# Shaping a minibinder for a TRIM39-like ligase

The target is an E3 ubiquitin-protein ligase TRIM39-like protein from Elasmobranchii.

Target sequence: PASLTLDPQTAHPRLMLSDNDTQVRRGDWRKVPDLPERFSFLLSVLASQGFTSGRHYWEIDVSSNTAWDVGAAKSSVTRKAIPENGVWAVGLWDKEYSAFTNPRTSLSLAANPRRLGIYLDYEEGQISFYNAVTMDHIYTFTDTFTETIHPYFSTECKTNPLKLVTIQL

Starting binder: MEDEEDEDDKERKEKVKELEKVFKEAEKKGEDAIKVLLKFLEKNEEYISYLAFFLRKNPKLSSSQRSSINKFIIHWLKKKR

The predicted pose of the binder on its target:
């Protein structure tokens, strides 16, 4: 399990990356190149790492962040509009938890998670979400993966960043 | 305190509430609510960046409606470049 970093070239111009590209929060508009790979509408960013096979697990600290979606996205996900598919995420918005489905699926969680665990099984077509402290299961997406899958992060929170967690064995 | 909403968060909620009002009023009138909403956004461009937050509240939308929204967003982003 290699440590993840966020890819600044995919980051929406309002996202501020910090701590060696391991944290992200909403900031002021940045003057950055308009790249094909950059999210231009949703305040989103991808991890630099992507997966084409196997089983992968990563964690994200969401403590005190009030507006986020985290999960995974296919490499071809639209950067310039709202994705119709290819994003598998769980989020918190307006004090409500939901899975990023169409329409969103409301989630009732026993405790507000501080840390989320995301598990990808590429061959089984599963992306699963857990409360990383309690290991309670939150939600599982089932799909067929044919592209590179990247960890996906989105936030509108200015004061409390999303923080990638270093997992120790 | 510093974990609380800032001015941008409050503005976002106000703008999203207005988008919700426009959408729901159109539904009550039996109109195409997405078409009405997009016409509102054409005349009130300061609301466009809040459209994603409106959609996170997940009104049930058809494929056609989602396509119309995405065509609108793509066109608007090209104008801002």
């Amino acid at each position: 399990p290699a440590s993840l970093t966020l890819d600044p070239q995919t980051a929406h111009p309002r996202l501020m990356l910090s701590d060696n590209d391991t944290q992200v929060r909403r900031g002021d508009w940045r003057k950055v190149p308009d790249l094909p790979e950059r999210f231009s509408f949703l305040l989103s960013v991808l991890a630099s790492q992507g997966f084409t096979s196997g089983r992968h697990y990563w964690e994200i600290d969401v403590s005190s962040n009030t507006a986020w979606d985290v999960g995974a996205a296919k490499s071809s996900v639209t950067r310039k509009a709202i994705p119709e598919n290819g994003v598998w995420a769980v989020g918190l918005w307006d004090k409500e938890y939901s899975a990023f489905t169409n329409p969103r699926t409301s989630l009732s969680l026993a405790a507000n998670p501080r840390r989320l665990g995301i598990y990808l099984d590429y061959e089984e077509g599963q992306i699963s979400f857990y409360n990383a402290v309690t290991m309670d299961h939150i939600y599982t997406f089932t799909d067929t993966f044919t592209e590179t899958i990247h960890p996906y992060f989105s936030t509108e929170c200015k004061t409390n960043p999303l923080k990638l967690v270093t997992i120790q064995l | 305190m510093e974990d609380e909403e800032d001015e941008d968060d409050k503005e976002r909620k106000e703008k999203v509430k207005e988008l919700e009002k426009v959408f729901k009023e159109a539904e009550k009138k039996g109109e195409d609510a997405i078409k009405v909403l997009l016409k509102f956004l054409e005349k009130n461009e300061e609301y466009i960046s809040y459209l994603a937050f409106f959609l996170r509240k997940n009104p049930k939308l058809s494929s056609s409606q989602r396509s119309s929204i995405n065509k609108f967003i793509i066109h608007w982003l090209k104008k801002k470049r």

However plausible they look, all structures and binding effects here are computed, not measured.

## Around the target's F41 and R26

Q: Binder L51 rests on target F41, and binder K60 grazes target P103. Is predicted binding better after L51V and K60R?

A: No, it's worse, so the starting design remains the current lead. V51 only brushes F41, R60 finds no steady partner, and binder W76 leaves F41. Thinner cover over that ring may be the cost.

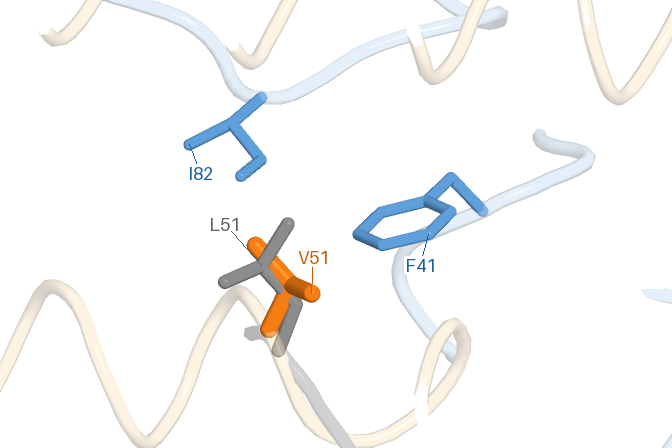
L51V beside target F41 and I82, with the old side chain gray, the new one orange and target residues blue. Dashes in these pictures mark polar contacts in a single prediction; the text goes by what most predictions agree on, which may be fewer bonds.

Q: Binder D8 forms salt bridges with target R14 and R26, while binder R66 hydrogen-bonds to target N102. With D8E and R66M, would binding suffer?

A: No, predicted binding improves, and this mutant becomes the current lead. E8 keeps the bridges, and M66 settles against target I82 and E84. Methionine's greasy chain plausibly suits I82, though either swap could be responsible.

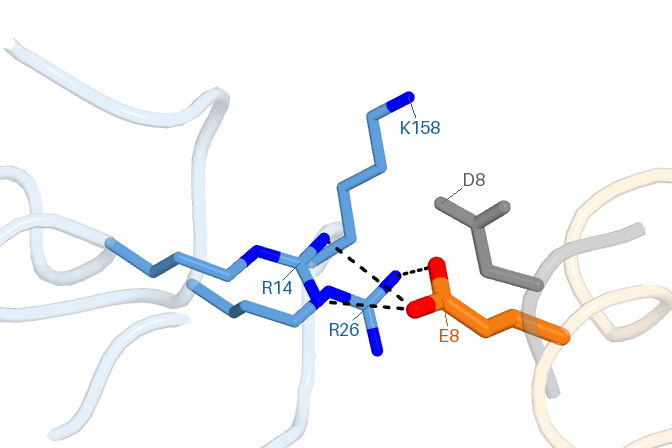
D8E with target R14, R26 and K158.

## Helix 4 and the D94 edge

Q: Binder E5 has no steady partner, I73 sits on target F41 and I82, and L77 meets target S40 and K80. Do E5Y, I73L and L77P favour complex formation?

A: They disfavour it in the model. Y5 stays unengaged and L73 adds target A81, but P77 loses contact and binder R81 loses its bridge to target D34. Proline probably disturbs the end of helix 4.

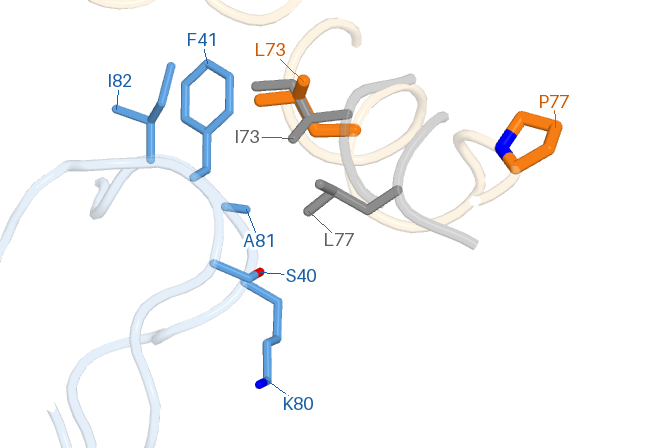
I73L and L77P with target S40, F41, K80, A81 and I82.

Q: Binder K13 and K57 both pair with target D94, and S49 skims target F41. Is binding better after K13E, S49F and K57L?

A: No, it's predicted to be worse. F49 reaches target W29, but both salt bridges to D94 vanish. Removing positive charge beside that acid is a likely cause.

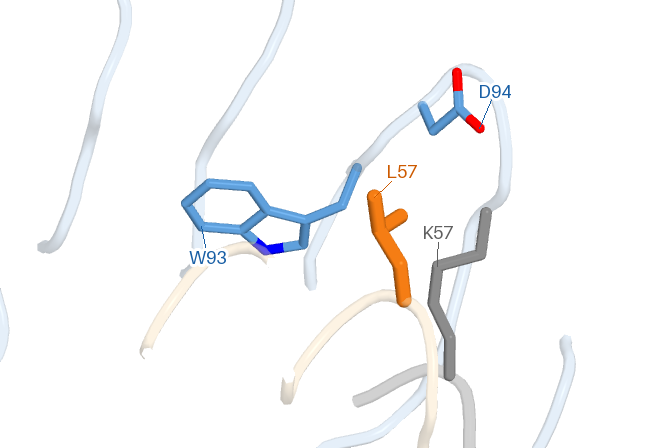
K57L near target W93 and D94.

Q: Binder S63 grazes target E84, and W76 leans on target F41. Would S63Y and W76L hurt binding?

A: Yes, predicted binding suffers badly. Y63 only brushes target E84 and N102, while L76 has no steady contact. Leucine may lack the reach of tryptophan's broad ring.

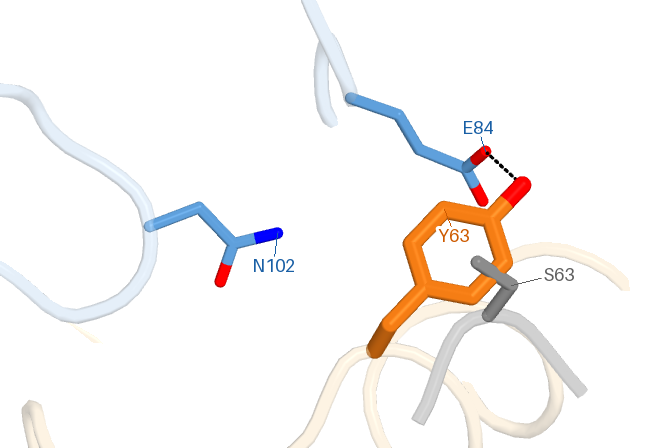
S63Y near target E84 and N102.

Q: Binder W76 lies against target F41, S49 skims that ring, and S67 skims target E84. Is complex formation favoured by S49L, S67H and W76I?

A: It's disfavoured, the prediction says. L49 grazes target W29, H67 grazes E84, and I76 loses F41. This again suggests that position 76 needs a large ring.

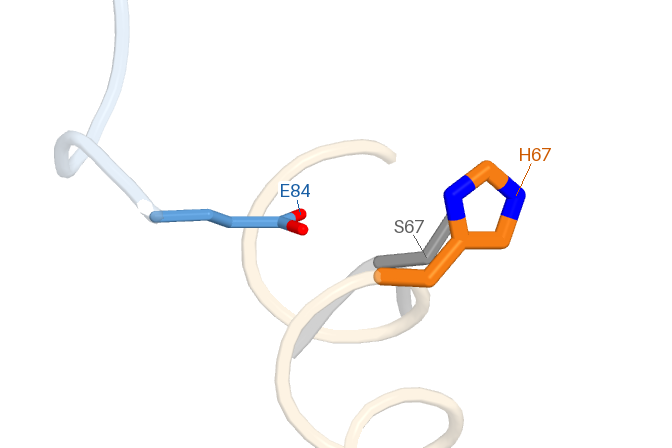
S67H beside target E84.

## The D69 site and the F41–I82 patch

Q: Binder R56 bridges to target D69 and lies along target W93 and R104. Binder S49 skims target F41, and M66 covers target I82 and E84. Is binding better after S49A, R56E and M66N?

A: No, it's predicted to be far worse. The model cannot place the binder reliably, so its contacts are unknown. An acid facing D69 would plausibly be repelled, and losing methionine may add to the damage.

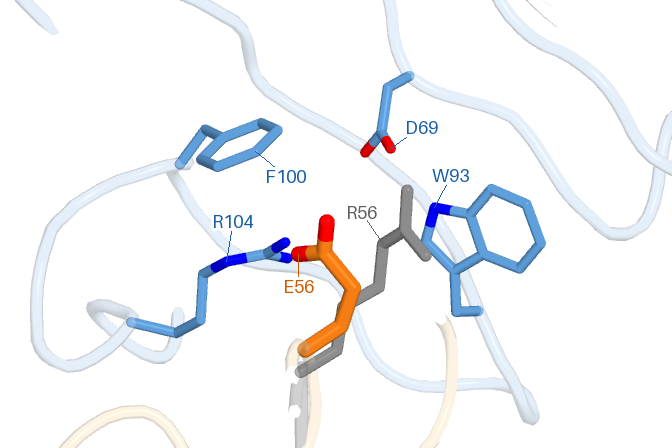
R56E laid onto the earlier design's pose, with target D69, W93, F100 and R104.

Q: Binder R12 sits near the like-charged target R26, L51 grazes target F41, and I73 spans F41 and I82. With R12M, L51F and I73V, would binding suffer?

A: Yes, severely, according to the model. M12 brushes target E156 and F51 engages F41, but V73 misses I82 and binder W76 loses F41. Valine may be too short to span the patch, or F51 may displace the tryptophan.

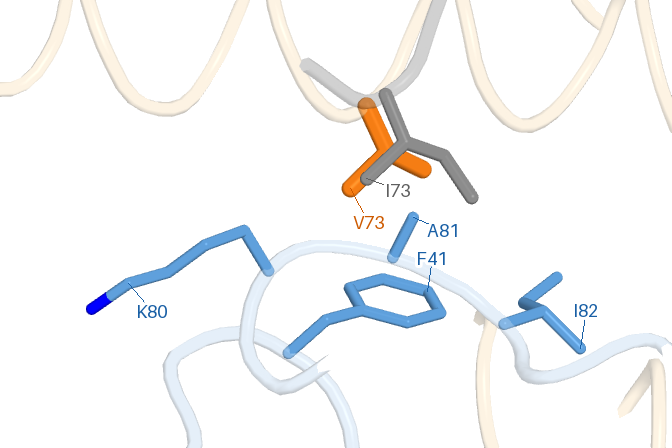
I73V with target F41, K80, A81 and I82.

Q: Binder F53 contacts target W93 and E156, S67 grazes target E84, and L77 meets target S40 and K80. Do F53M, S67A and L77E favour or disfavour the complex?

A: Neither; predicted formation is about the same, and the current lead stays. M53 keeps W93, A67 still grazes E84, and E77 makes only light contacts. Glutamate's tolerance at 77 fits the idea that proline's problem was the backbone.

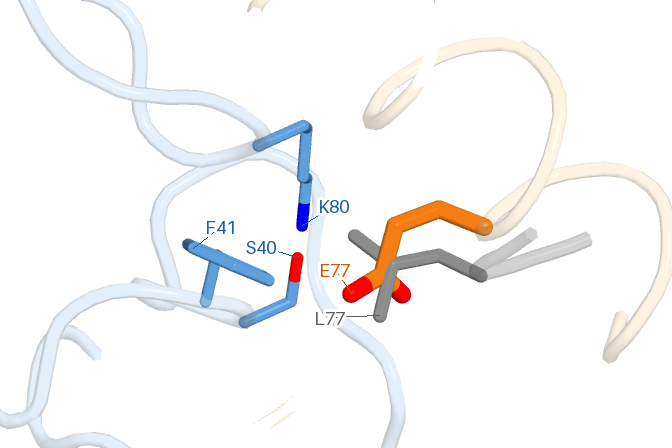
L77E near target S40, F41 and K80.

## Beside the target's K80 and A81

Q: Binder D9 has no steady partner, S49 skims target F41, and I74 rests on target A81. Is binding better after D9E, S49R and I74E?

A: Better, yes, in the prediction, making this the current lead. E9 and R49 approach like charges, target D94 and R14 respectively, while E74 grazes target K80 and A81. Those contacts hardly explain the gain. It may come from helix 1, where binder E4 now bridges to target K158, and E5 hydrogen-bonds to target T159 and the K158 backbone.

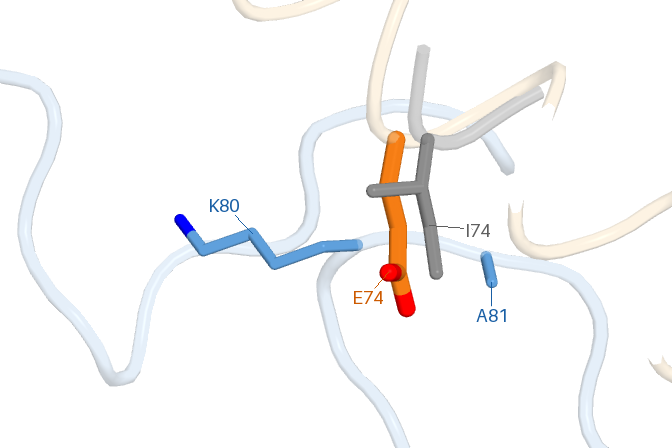
I74E beside target K80 and A81.

Q: Binder N70 touches target A81 and hydrogen-bonds to the backbone of target I82, while E74 grazes target K80 and A81. Would N70D and E74D harm binding?

A: Yes, predicted binding falls sharply, with no trustworthy arrangement of the complex. Aspartate cannot donate a hydrogen bond as asparagine's amide can, and its charge may clash with target E84.

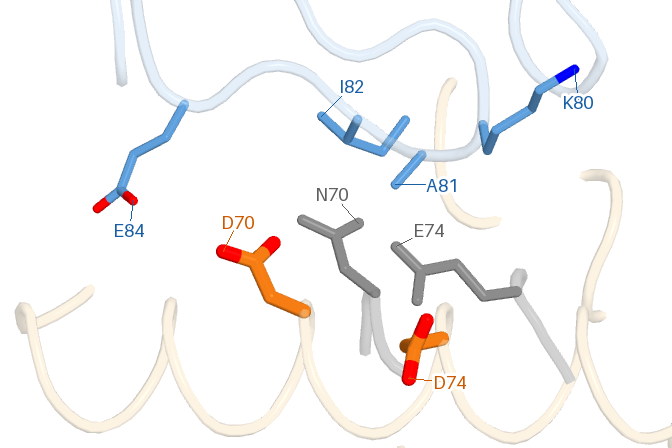
N70D and E74D with target K80, A81, I82 and E84.

## From the K158 loop to I82

Q: Binder E5 hydrogen-bonds to target K158 and T159, L51 grazes target F41, and L55 grazes target I82. Is complex formation favoured by E5A, L51I and L55Q?

A: It's essentially unaffected in the model, so the current lead stands. A5 meets target T66, I51 brushes F41 and I82, and Q55 hydrogen-bonds to target N102. E5's bonds seem dispensable, or the new contacts compensate.

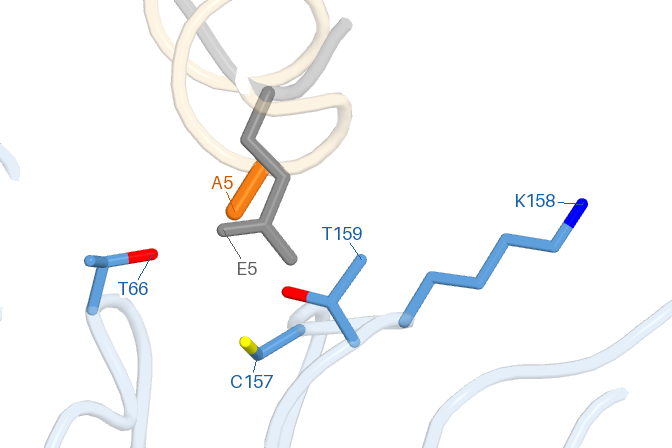
E5A with target T66, C157, K158 and T159.

Q: Binder M66 covers target I82 and E84, and R81 brushes target D34. Is binding better after M66A and R81K?

A: No, the prediction is worse. K81 bridges to D34, but A66 retains only E84. Lost hydrophobic contact with I82 probably outweighs the bridge.

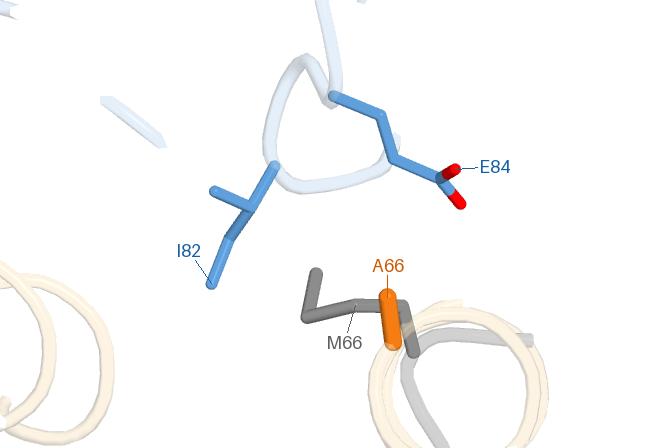
M66A beside target I82 and E84.

Q: Binder R12 pairs with target D94, N70 bonds to the target's I82 backbone, and I73 spans target F41 and I82. Would binding suffer with R12E, N70W and I73F?

A: Yes, heavily, and the model finds no convincing fit. The bulky rings may crowd a snug site, while the charge reversal could repel D94.

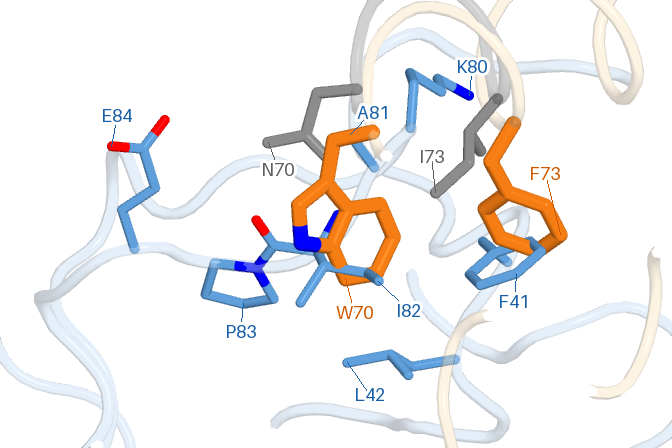
N70W and I73F laid onto the earlier design's pose, with target F41, L42 and K80 through E84.

## The charged rim and helix 3

Q: Binder R49 sits near target R14, and E74 grazes target K80 and A81. Do R49T and E74R favour or disfavour the complex?

A: Neither; the prediction hardly moves, and the current lead is kept. T49 skims target F41, and R74 rests on A81. Neither original charge looks essential, although opposing effects could cancel.

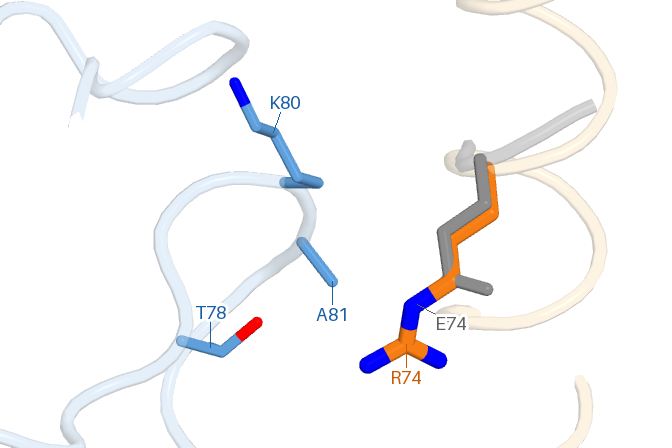
E74R near target T78, K80 and A81.

Q: Binder D3 has no steady partner, K13 touches target D94, and I69 grazes target I82. Is binding better after D3S, K13R and I69L?

A: Yes, predicted binding is better, and this mutant becomes the current lead. S3 stays unengaged, and R13 and L69 only brush D94 and I82. Elsewhere, binder L51, L55 and N58 settle onto target F41, I82 and P103 respectively, so the benefit may be indirect.

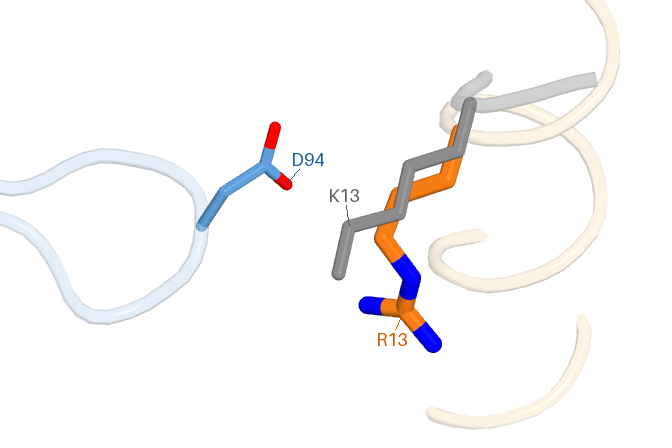
K13R beside target D94.

Q: Binder L55 rests on target I82, while binder E18 and K80 have no steady partners. Would E18K, L55M and K80R hurt binding?

A: No, it's expected to hold steady, and the current lead stays. K18 and R80 remain unengaged, and M55 only grazes I82. A new bridge from binder R49 to target E156 may offset the looser packing.

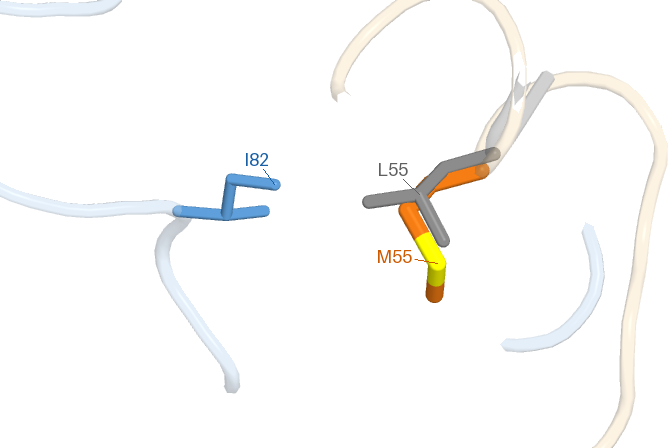
L55M beside target I82.

Q: Binder R13 grazes target D94, L51 rests on target F41, and R56 bridges to target D69 alongside W93 and R104. Is complex formation favoured by R13Q, L51Y and R56Q?

A: It's strongly disfavoured in the model. Q13 touches D94, Y51 shifts to target I82, and Q56 keeps only R104. Binder N58 also lets go of target P103 and R104. Losing arginine's hold on D69 and W93 is the likeliest cause, though it isn't isolated.

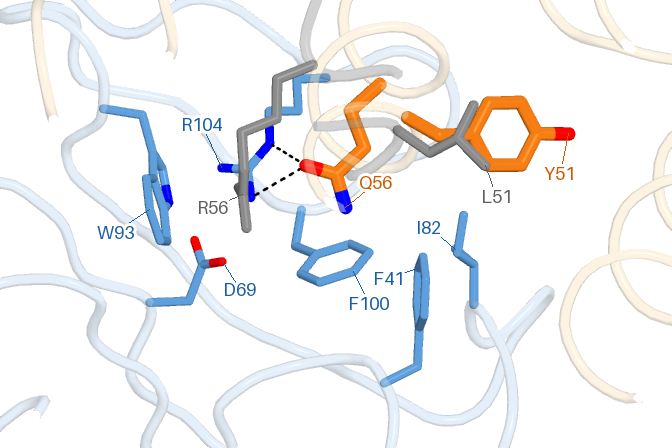
R56Q and L51Y with target F41, D69, I82, W93, F100 and R104.

## What this target wants

The best design carries D3S, D8E, D9E, K13R, S49R, R66M, I69L and I74E. Its predicted binding is far better than the start's, with a confidently modelled interface.

Final binder: MESEEDEEEKERREKVKELEKVFKEAEKKGEDAIKVLLKFLEKNEEYIRYLAFFLRKNPKLSSSQMSSLNKFIEHWLKKKR

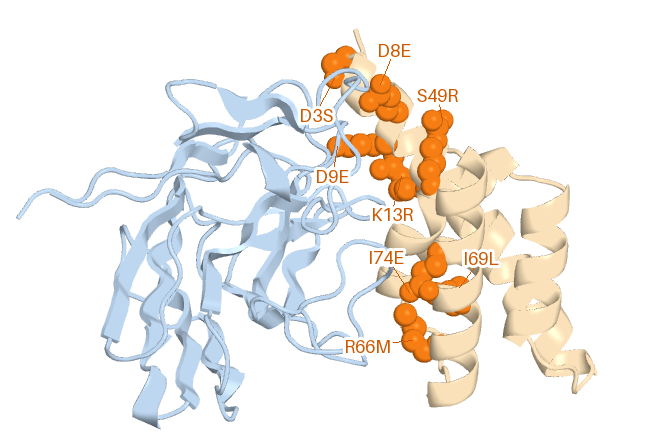
The final complex, with the target pale blue, the binder pale orange and side chains that differ from the start as orange spheres.

Every mutant combines swaps, so preferences at single positions are inferences. The predictions favour hydrophobic cover over target F41 and I82: leucine-sized at binder position 51, isoleucine at 73, methionine at 66 and tryptophan at 76. They also favour binder R56 against target D69 and W93, and N70's compact amide at the target's I82 backbone.

At the rim, the final model pairs binder E4 and E8 with target K158 and R26. Binder positions 5, 49, 53, 55, 74 and 77 appear more forgiving.

The predictions argue against shrinking binder residues 66, 73 or 76, replacing R56 or N70, putting aromatic rings at 51 or proline at 77, and stripping positive charge from beside target D94.